Q: The target is the transposase C of IS166 homeodomain protein, from Enterobacteriaceae.

Target sequence: MNNELLDDIELLKAMLRKQQSRLRQYVCQVAGYEQEIERLKAQLDRLRRMLFGQSSEKKRHKLENQIRQAEKRLSELENRLNTARNLLEDASSVTDSPDTSPPSENPIASKPESPG

Starting minibinder: SPPIVAALPDGTRIFLFVDDGEIGAFDPRNDKQYTIDADSFSKLISGLSAESEITLYDEDGNPEKVTARSYAYDPDDNTYSPVTVDDLKKFLNQ

Predicted starting complex, target first:
Amino acid sequence: MNNELLDDIELLKAMLRKQQSRLRQYVCQVAGYEQEIERLKAQLDRLRRMLFGQSSEKKRHKLENQIRQAEKRLSELENRLNTARNLLEDASSVTDSPDTSPPSENPIASKPESPG
Amino acid sequence: SPPIVAALPDGTRIFLFVDDGEIGAFDPRNDKQYTIDADSFSKLISGLSAESEITLYDEDGNPEKVTARSYAYDPDDNTYSPVTVDDLKKFLNQ
Repeated sequence: MNNELLDDIELLKAMLRKQQSRLRQYVCQVAGYEQEIERLKAQLDRLRRMLFGQSSEKKRHKLENQIRQAEKRLSELENRLNTARNLLEDASSVTDSPDTSPPSENPIASKPESPG
Repeated sequence: SPPIVAALPDGTRIFLFVDDGEIGAFDPRNDKQYTIDADSFSKLISGLSAESEITLYDEDGNPEKVTARSYAYDPDDNTYSPVTVDDLKKFLNQ
């Protein structure tokens, strides 16, 4: 009994530490992607101002390509941010139901959204 | 608890987090995950007003040397400030 209880306690502690690490990682990813998105938006504003004042056709084309590439990256970052937010929400959810869906966008019966 | 950030001279900001007895490091600019060894973390934290050379290890264990200085990031204000002892205690105790 004492050995079985100690083994169960150590397993629960390991599971808790792993879940806490996962939560910290997702919080960090969300914060990181949010910050990088703001940096990229500022870069886009600078590029668009440079394009507005540029009369050289060669330099305009170069700036337009840089803007297009930055816009593509911004869209990718927003997708990554959304994914990280979903992972954070999933990892922070406590569900009593054993009926958990596979990784899918479809809603399933369990209600993990209880606040507090 | 606020993240600690390793700021590189090129503007890259690497977000640090505790990972089960290790320090994880996330670079959102390049979508890369690293670990940072204890010596590098200690140098980074000790050199508040100066840049330090640190070693990051990628997921394959390959080392990468970067120059960085540390900040505490406040997500409520979206601000960066010098790391205090209280910030470090909160970071390590999460």

A: All structures and binding effects here are predicted; no binder has been made or tested.

Q: The first candidate carries Leu16Phe and Phe17Trp, in the binder's second strand. Leu16 grazes target Cys28, while Phe17 rests on target Arg24, Gln25 and Cys28. Does it at least match the start?

A: It is predicted to surpass it, and becomes the working design. Both residues keep their partners, while binder Gln33 gains a hydrogen bond to target Gln29 and binder Phe26 leaves Cys28. Tryptophan's broader ring may cover the helix better, but neither mutation is isolated.

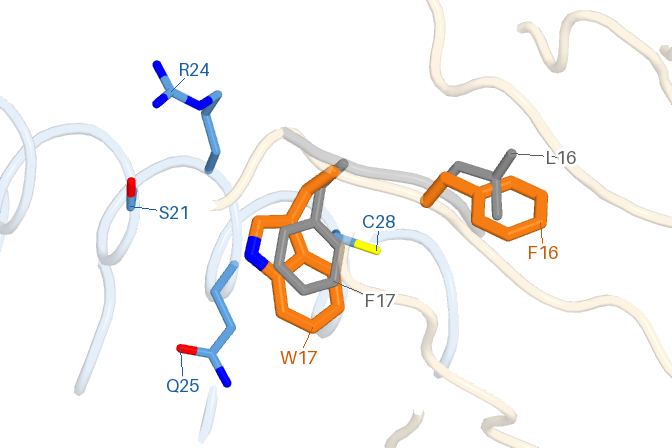
Leu16Phe and Phe17Trp near target Arg24, Gln25 and Cys28, with old side chains gray, new ones orange and target residues blue. Each close-up shows one of several predicted models, with close polar atoms joined by dashes; the description keeps to bonds found in a majority of the models.

Q: On the same strand, Val18 packs against target Arg24 and hydrogen-bonds to it through the backbone. Which binds more tightly, Val18Arg or the working design?

A: Val18Arg, by prediction, so it is carried forward. The packing goes, but backbone bonds now reach both target Ser21 and Arg24. Binder Asp19 and Asp10 also gain bonds to target Ser21 and Arg39, suggesting a better-seated binder overall.

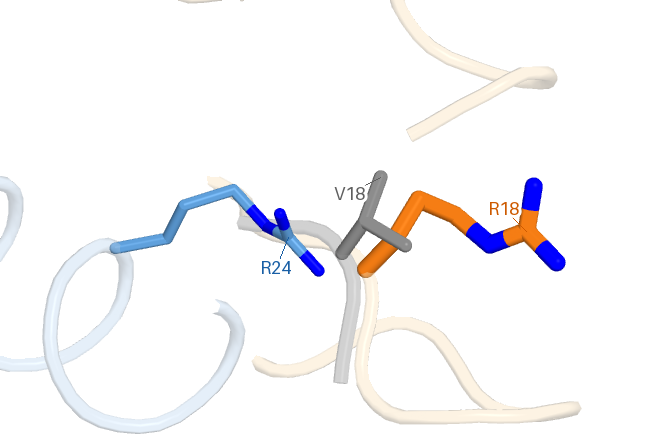
Val18Arg beside target Arg24.

Q: Binder Arg29, in a loop, only brushes target Glu36 and Arg39. True or false: Arg29Ser strengthens binding.

A: False; predicted binding weakens. Serine makes a backbone bond to target Arg73, but binder Asp31 stops packing on target Tyr33. Arginine may help position this loop.

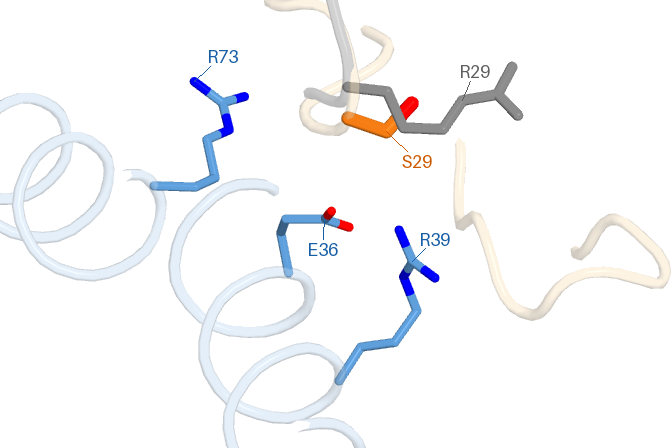
Arg29Ser near target Glu36, Arg39 and Arg73, with the old binder laid onto the new pose.

Q: Rate Arg29Lys, at that same lightly touching position: helps, hurts or neutral?

A: It hurts in the model. Lysine packs on target Glu36 and makes the backbone bond to Arg73, yet Asp31's packing is again lost, along with bonds to target Arg39 and Gln35. Positive charge alone apparently cannot replace arginine.

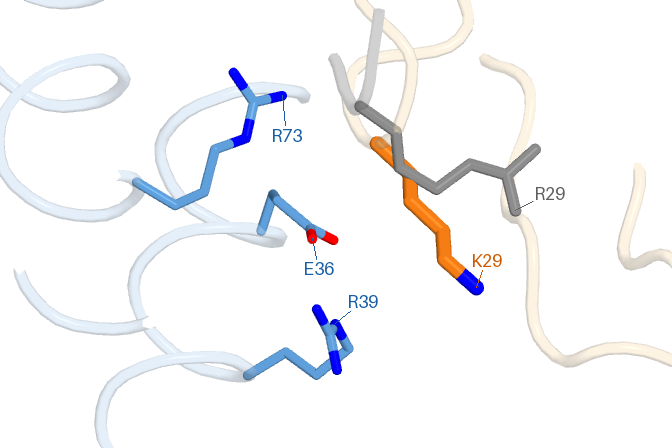
Arg29Lys near target Glu36, Arg39 and Arg73.

Q: Binder loop residue Asp10 has a backbone bond to target Arg39, and Gln33, in strand four, bonds to and packs on target Gln25. What happens with Asp10Glu plus Gln33Glu?

A: Predicted binding drops sharply. Glu33 bonds to target Gln25 and Gln29, but Glu10 merely grazes Arg39, and binder Asn78 loses its bond to target Glu38. Those losses may matter, though neither mutation can be singled out.

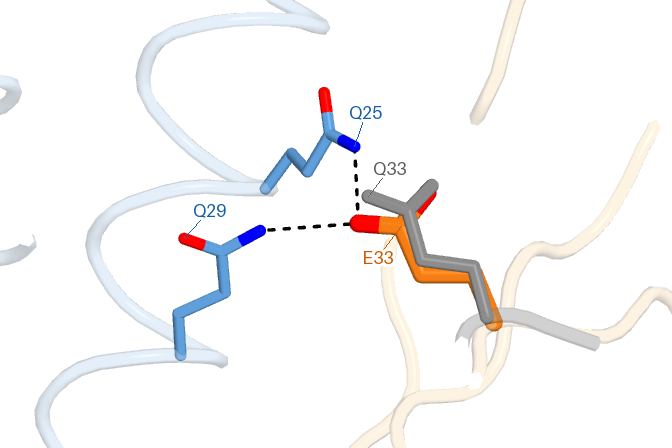
Gln33Glu beside target Gln25 and Gln29.

Q: Binder Phe26, in strand three, lies against target Gln29 and Tyr33. Would you expect Phe26Ile, together with Arg29Lys in the nearby loop, to loosen the hold?

A: Yes, the predicted hold is far looser, with no reliable pose. Arg29Lys alone costs less, so losing the flat ring against Tyr33 probably adds to the damage.

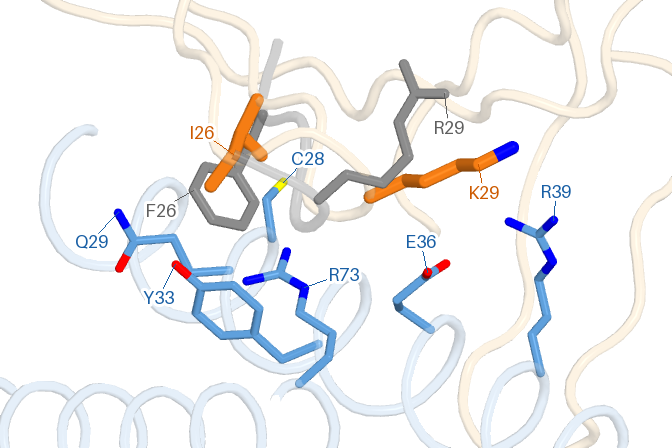
Phe26Ile and Arg29Lys near target Gln29, Tyr33, Glu36 and Arg73.

Q: Binder Phe15, in strand two, covers target Cys28, Ala31, Gly32 and Gln35. Does Phe15Leu, paired with Phe26Leu against target Gln29 and Tyr33, measure up to the working design?

A: It is predicted to fall far short, and cannot be placed with confidence. Small alanine and glycine leave a flat patch on the helix, which probably suits a ring better than leucine, though both rings go at once here.

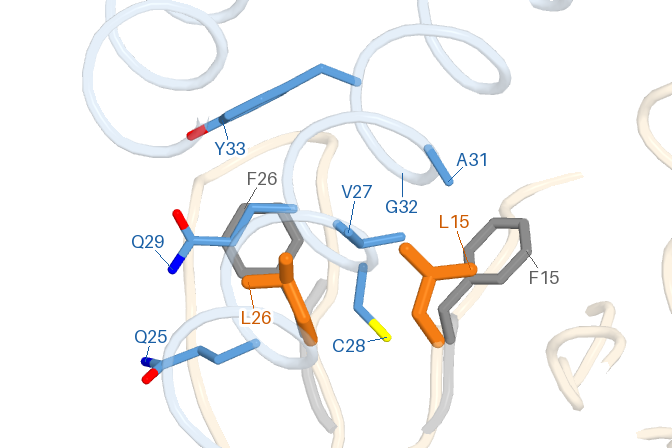
Phe15Leu and Phe26Leu laid onto the earlier pose, near target Cys28, Gln29, Gly32 and Tyr33.

Q: Gln33Arg replaces the binder glutamine that bonds to target Gln25. Which version binds more tightly?

A: Neither; the predictions look equivalent, and the working design stays. Arginine only skims target Gln25, Gln29 and Glu105, so the glutamine's bond seems dispensable.

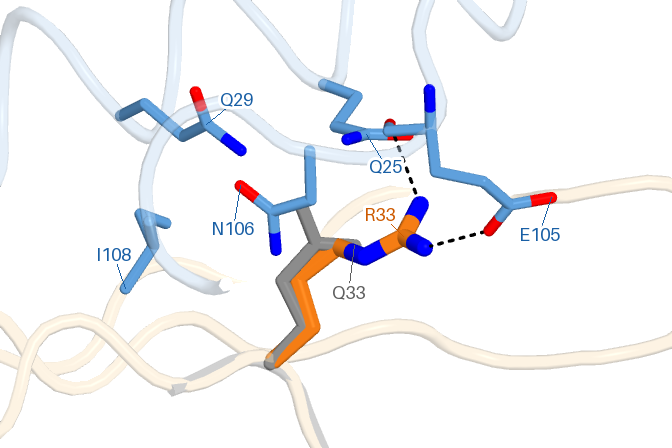
Gln33Arg near target Gln25, Gln29 and Glu105, with the old binder laid onto the new pose.

Q: Binder loop residue Pro28 sits on target Gly32, Tyr33 and Glu36, while Asn78, in strand seven, bonds to target Gln35 and Glu38. True or false: Pro28Thr with Asn78His strengthens binding.

A: False; modelled binding is much weaker. Threonine still packs on Gly32 and Tyr33 and bonds to Gly32's backbone, but histidine only brushes target Glu34. Losing asparagine's bonds, proline's rigidity or both could be responsible.

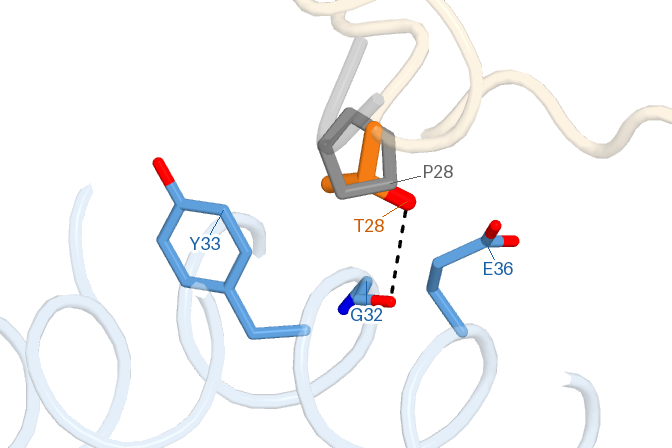
Pro28Thr beside target Gly32, Tyr33 and Glu36.

Q: Binder Phe15 and Pro28 both press on the helix around target Gly32. How do Phe15Tyr and Pro28Gln rate together?

A: They hurt badly in the prediction, which finds no dependable pose. The close-fitting patch may not accommodate added polar groups, but that is only an inference.

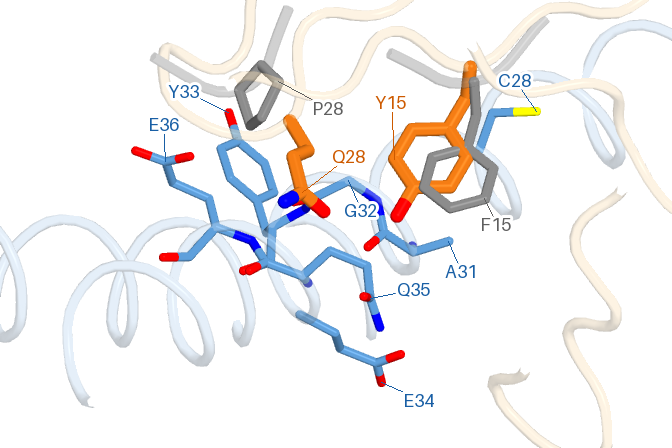
Phe15Tyr and Pro28Gln laid onto the earlier pose, near target Ala31, Gly32, Tyr33 and Gln35.

Q: In the binder's strands, Arg13 packs on target Gln35, Gly24 has no steady partner, and Gln33 bonds to target Gln25. What do Arg13Lys, Gly24Lys and Gln33Thr do?

A: Predicted binding increases, making this the working design. Lys13 keeps the packing, Lys24 has no lasting contact, and Thr33 just grazes target Gln25 and Gln29. These contacts don't explain the gain.

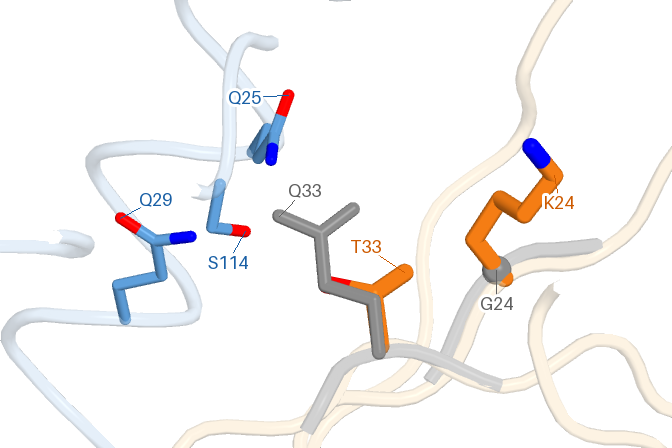
Gly24Lys and Gln33Thr near target Gln25 and Gln29, with the old binder laid onto the new pose.

Q: Binder Phe16 grazes target Cys28, and Phe26 packs on target Gln29 and Tyr33. Binder Asp31, in strand four, bonds to Tyr33 and forms a salt bridge with target Arg80, packing on both. Would Phe16Val, Phe26Ser and Asp31Glu loosen the hold?

A: Yes, it is expected to loosen. Val16 still grazes Cys28 and Glu31 keeps the salt bridge, but Ser26 hardly reaches Gln29. Neither Ser26 nor Glu31 holds Tyr33, a plausible cause.

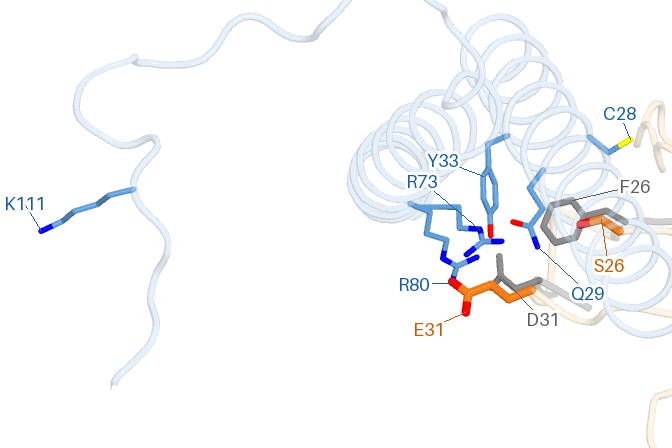
Phe26Ser and Asp31Glu near target Gln29, Tyr33 and Arg80.

Q: Binder Tyr73, in strand six, packs on and bonds to target Gln35; binder Asn78 bonds to Gln35 and Glu38. Is Tyr73Lys with Asn78Trp at least as good as the working design?

A: No, it is predicted to be far weaker. Neither new residue keeps a steady contact, the pose shifts, and binder Arg18 loses its backbone bonds. The polar network around Gln35 may anchor the binder's position.

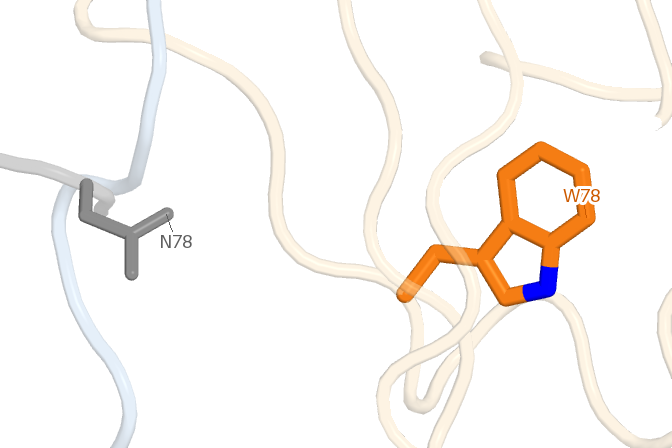
Asn78Trp, with the old binder laid onto the new pose and no target residue close enough to draw.

Q: Binder Lys43, in the first helix, and loop residues Leu48 and Asp76 make no steady target contact. How does a candidate with Lys43Arg, Leu48Gly and Asp76Val compare?

A: Its predicted binding is about equal, so it is not adopted. The replacements also lack steady contacts, which probably explains the tolerance.

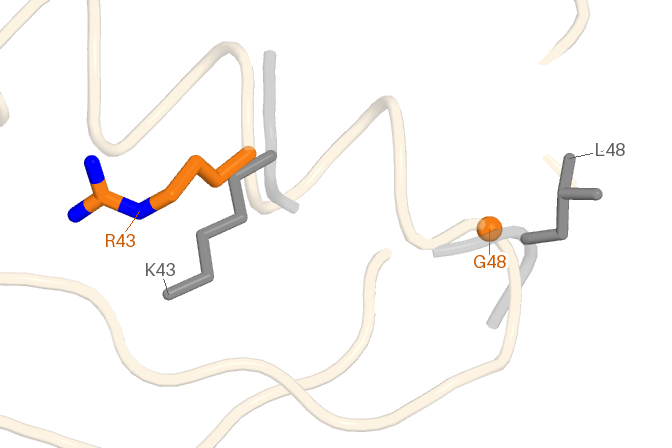
Lys43Arg and Leu48Gly, with no target residue close enough to draw.

Q: Binder Arg18 makes backbone bonds to target Ser21 and Arg24, and neighboring Asp19 bonds to Ser21. True or false: Arg18Lys with Asp19Asn strengthens binding.

A: False; computed binding is essentially unchanged, and the working design stands. The same bonds persist, so neither arginine specifically nor aspartate's charge appears necessary.

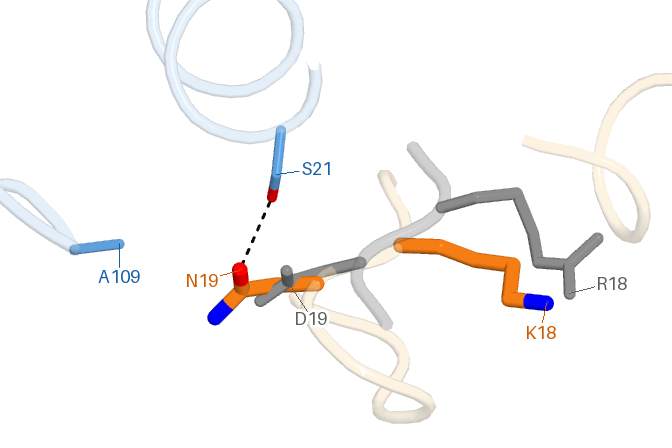
Arg18Lys and Asp19Asn near target Ser21.

Q: Binder Tyr73 and, in strand seven, Tyr80 both bond to target Gln35, while Phe26 leans on target Gln29 and Tyr33. Rate Phe26Leu, Tyr73Asp and Tyr80Ile together.

A: They hurt severely in the model. Leu26 keeps only Gln29, Asp73 and Ile80 have no steady partners, and binder Asp31 lets go of Tyr33. Weakened holds on both Tyr33 and Gln35 are the likely cause.

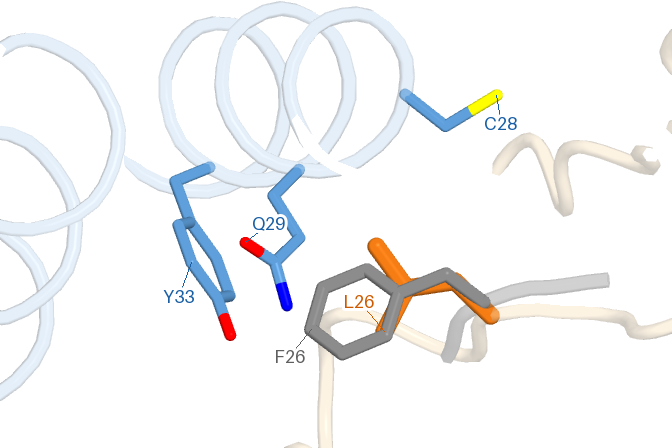
Phe26Leu near target Cys28, Gln29 and Tyr33.

Q: Which design is best overall?

A: The one carrying Arg13Lys, Leu16Phe, Phe17Trp, Val18Arg, Gly24Lys and Gln33Thr. It has a confidently modelled interface and is predicted to bind far better than the start.

Final sequence: SPPIVAALPDGTKIFFWRDDGEIKAFDPRNDKTYTIDADSFSKLISGLSAESEITLYDEDGNPEKVTARSYAYDPDDNTYSPVTVDDLKKFLNQ

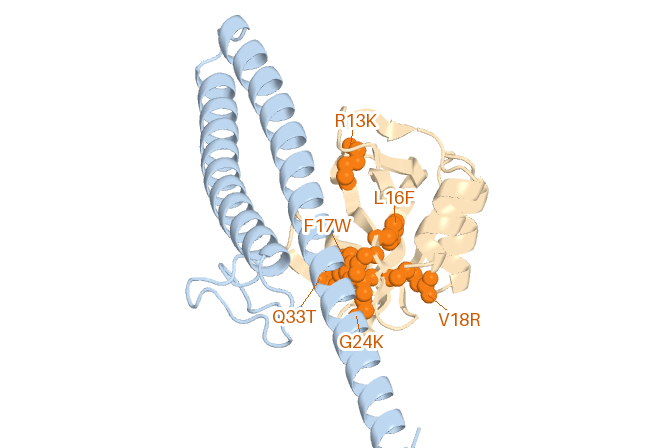
The final complex, with the target pale blue, the binder pale orange and side chains that differ from the start as orange spheres.

Q: What does this target want from a binder?

A: The predictions favor rings along its helix: binder Trp17 on target Arg24, Gln25 and Cys28, binder Phe15 and Pro28 around target Gly32, and binder Phe26 against target Tyr33. Polar contacts surround them. Binder Tyr73, Asn78 and Tyr80 bond to target Gln35, and binder Asp31 links target Tyr33 and Arg80. In the binder, position 18 suits arginine or lysine, position 29 prefers arginine, and position 33 is more forgiving.

They disfavor replacing binder Arg29, shrinking the central phenylalanines, adding polar groups around target Gly32 and removing target Gln35's partners. Apart from Arg29, those warnings rest on combined mutations, so they apply more firmly to patches than to single residues.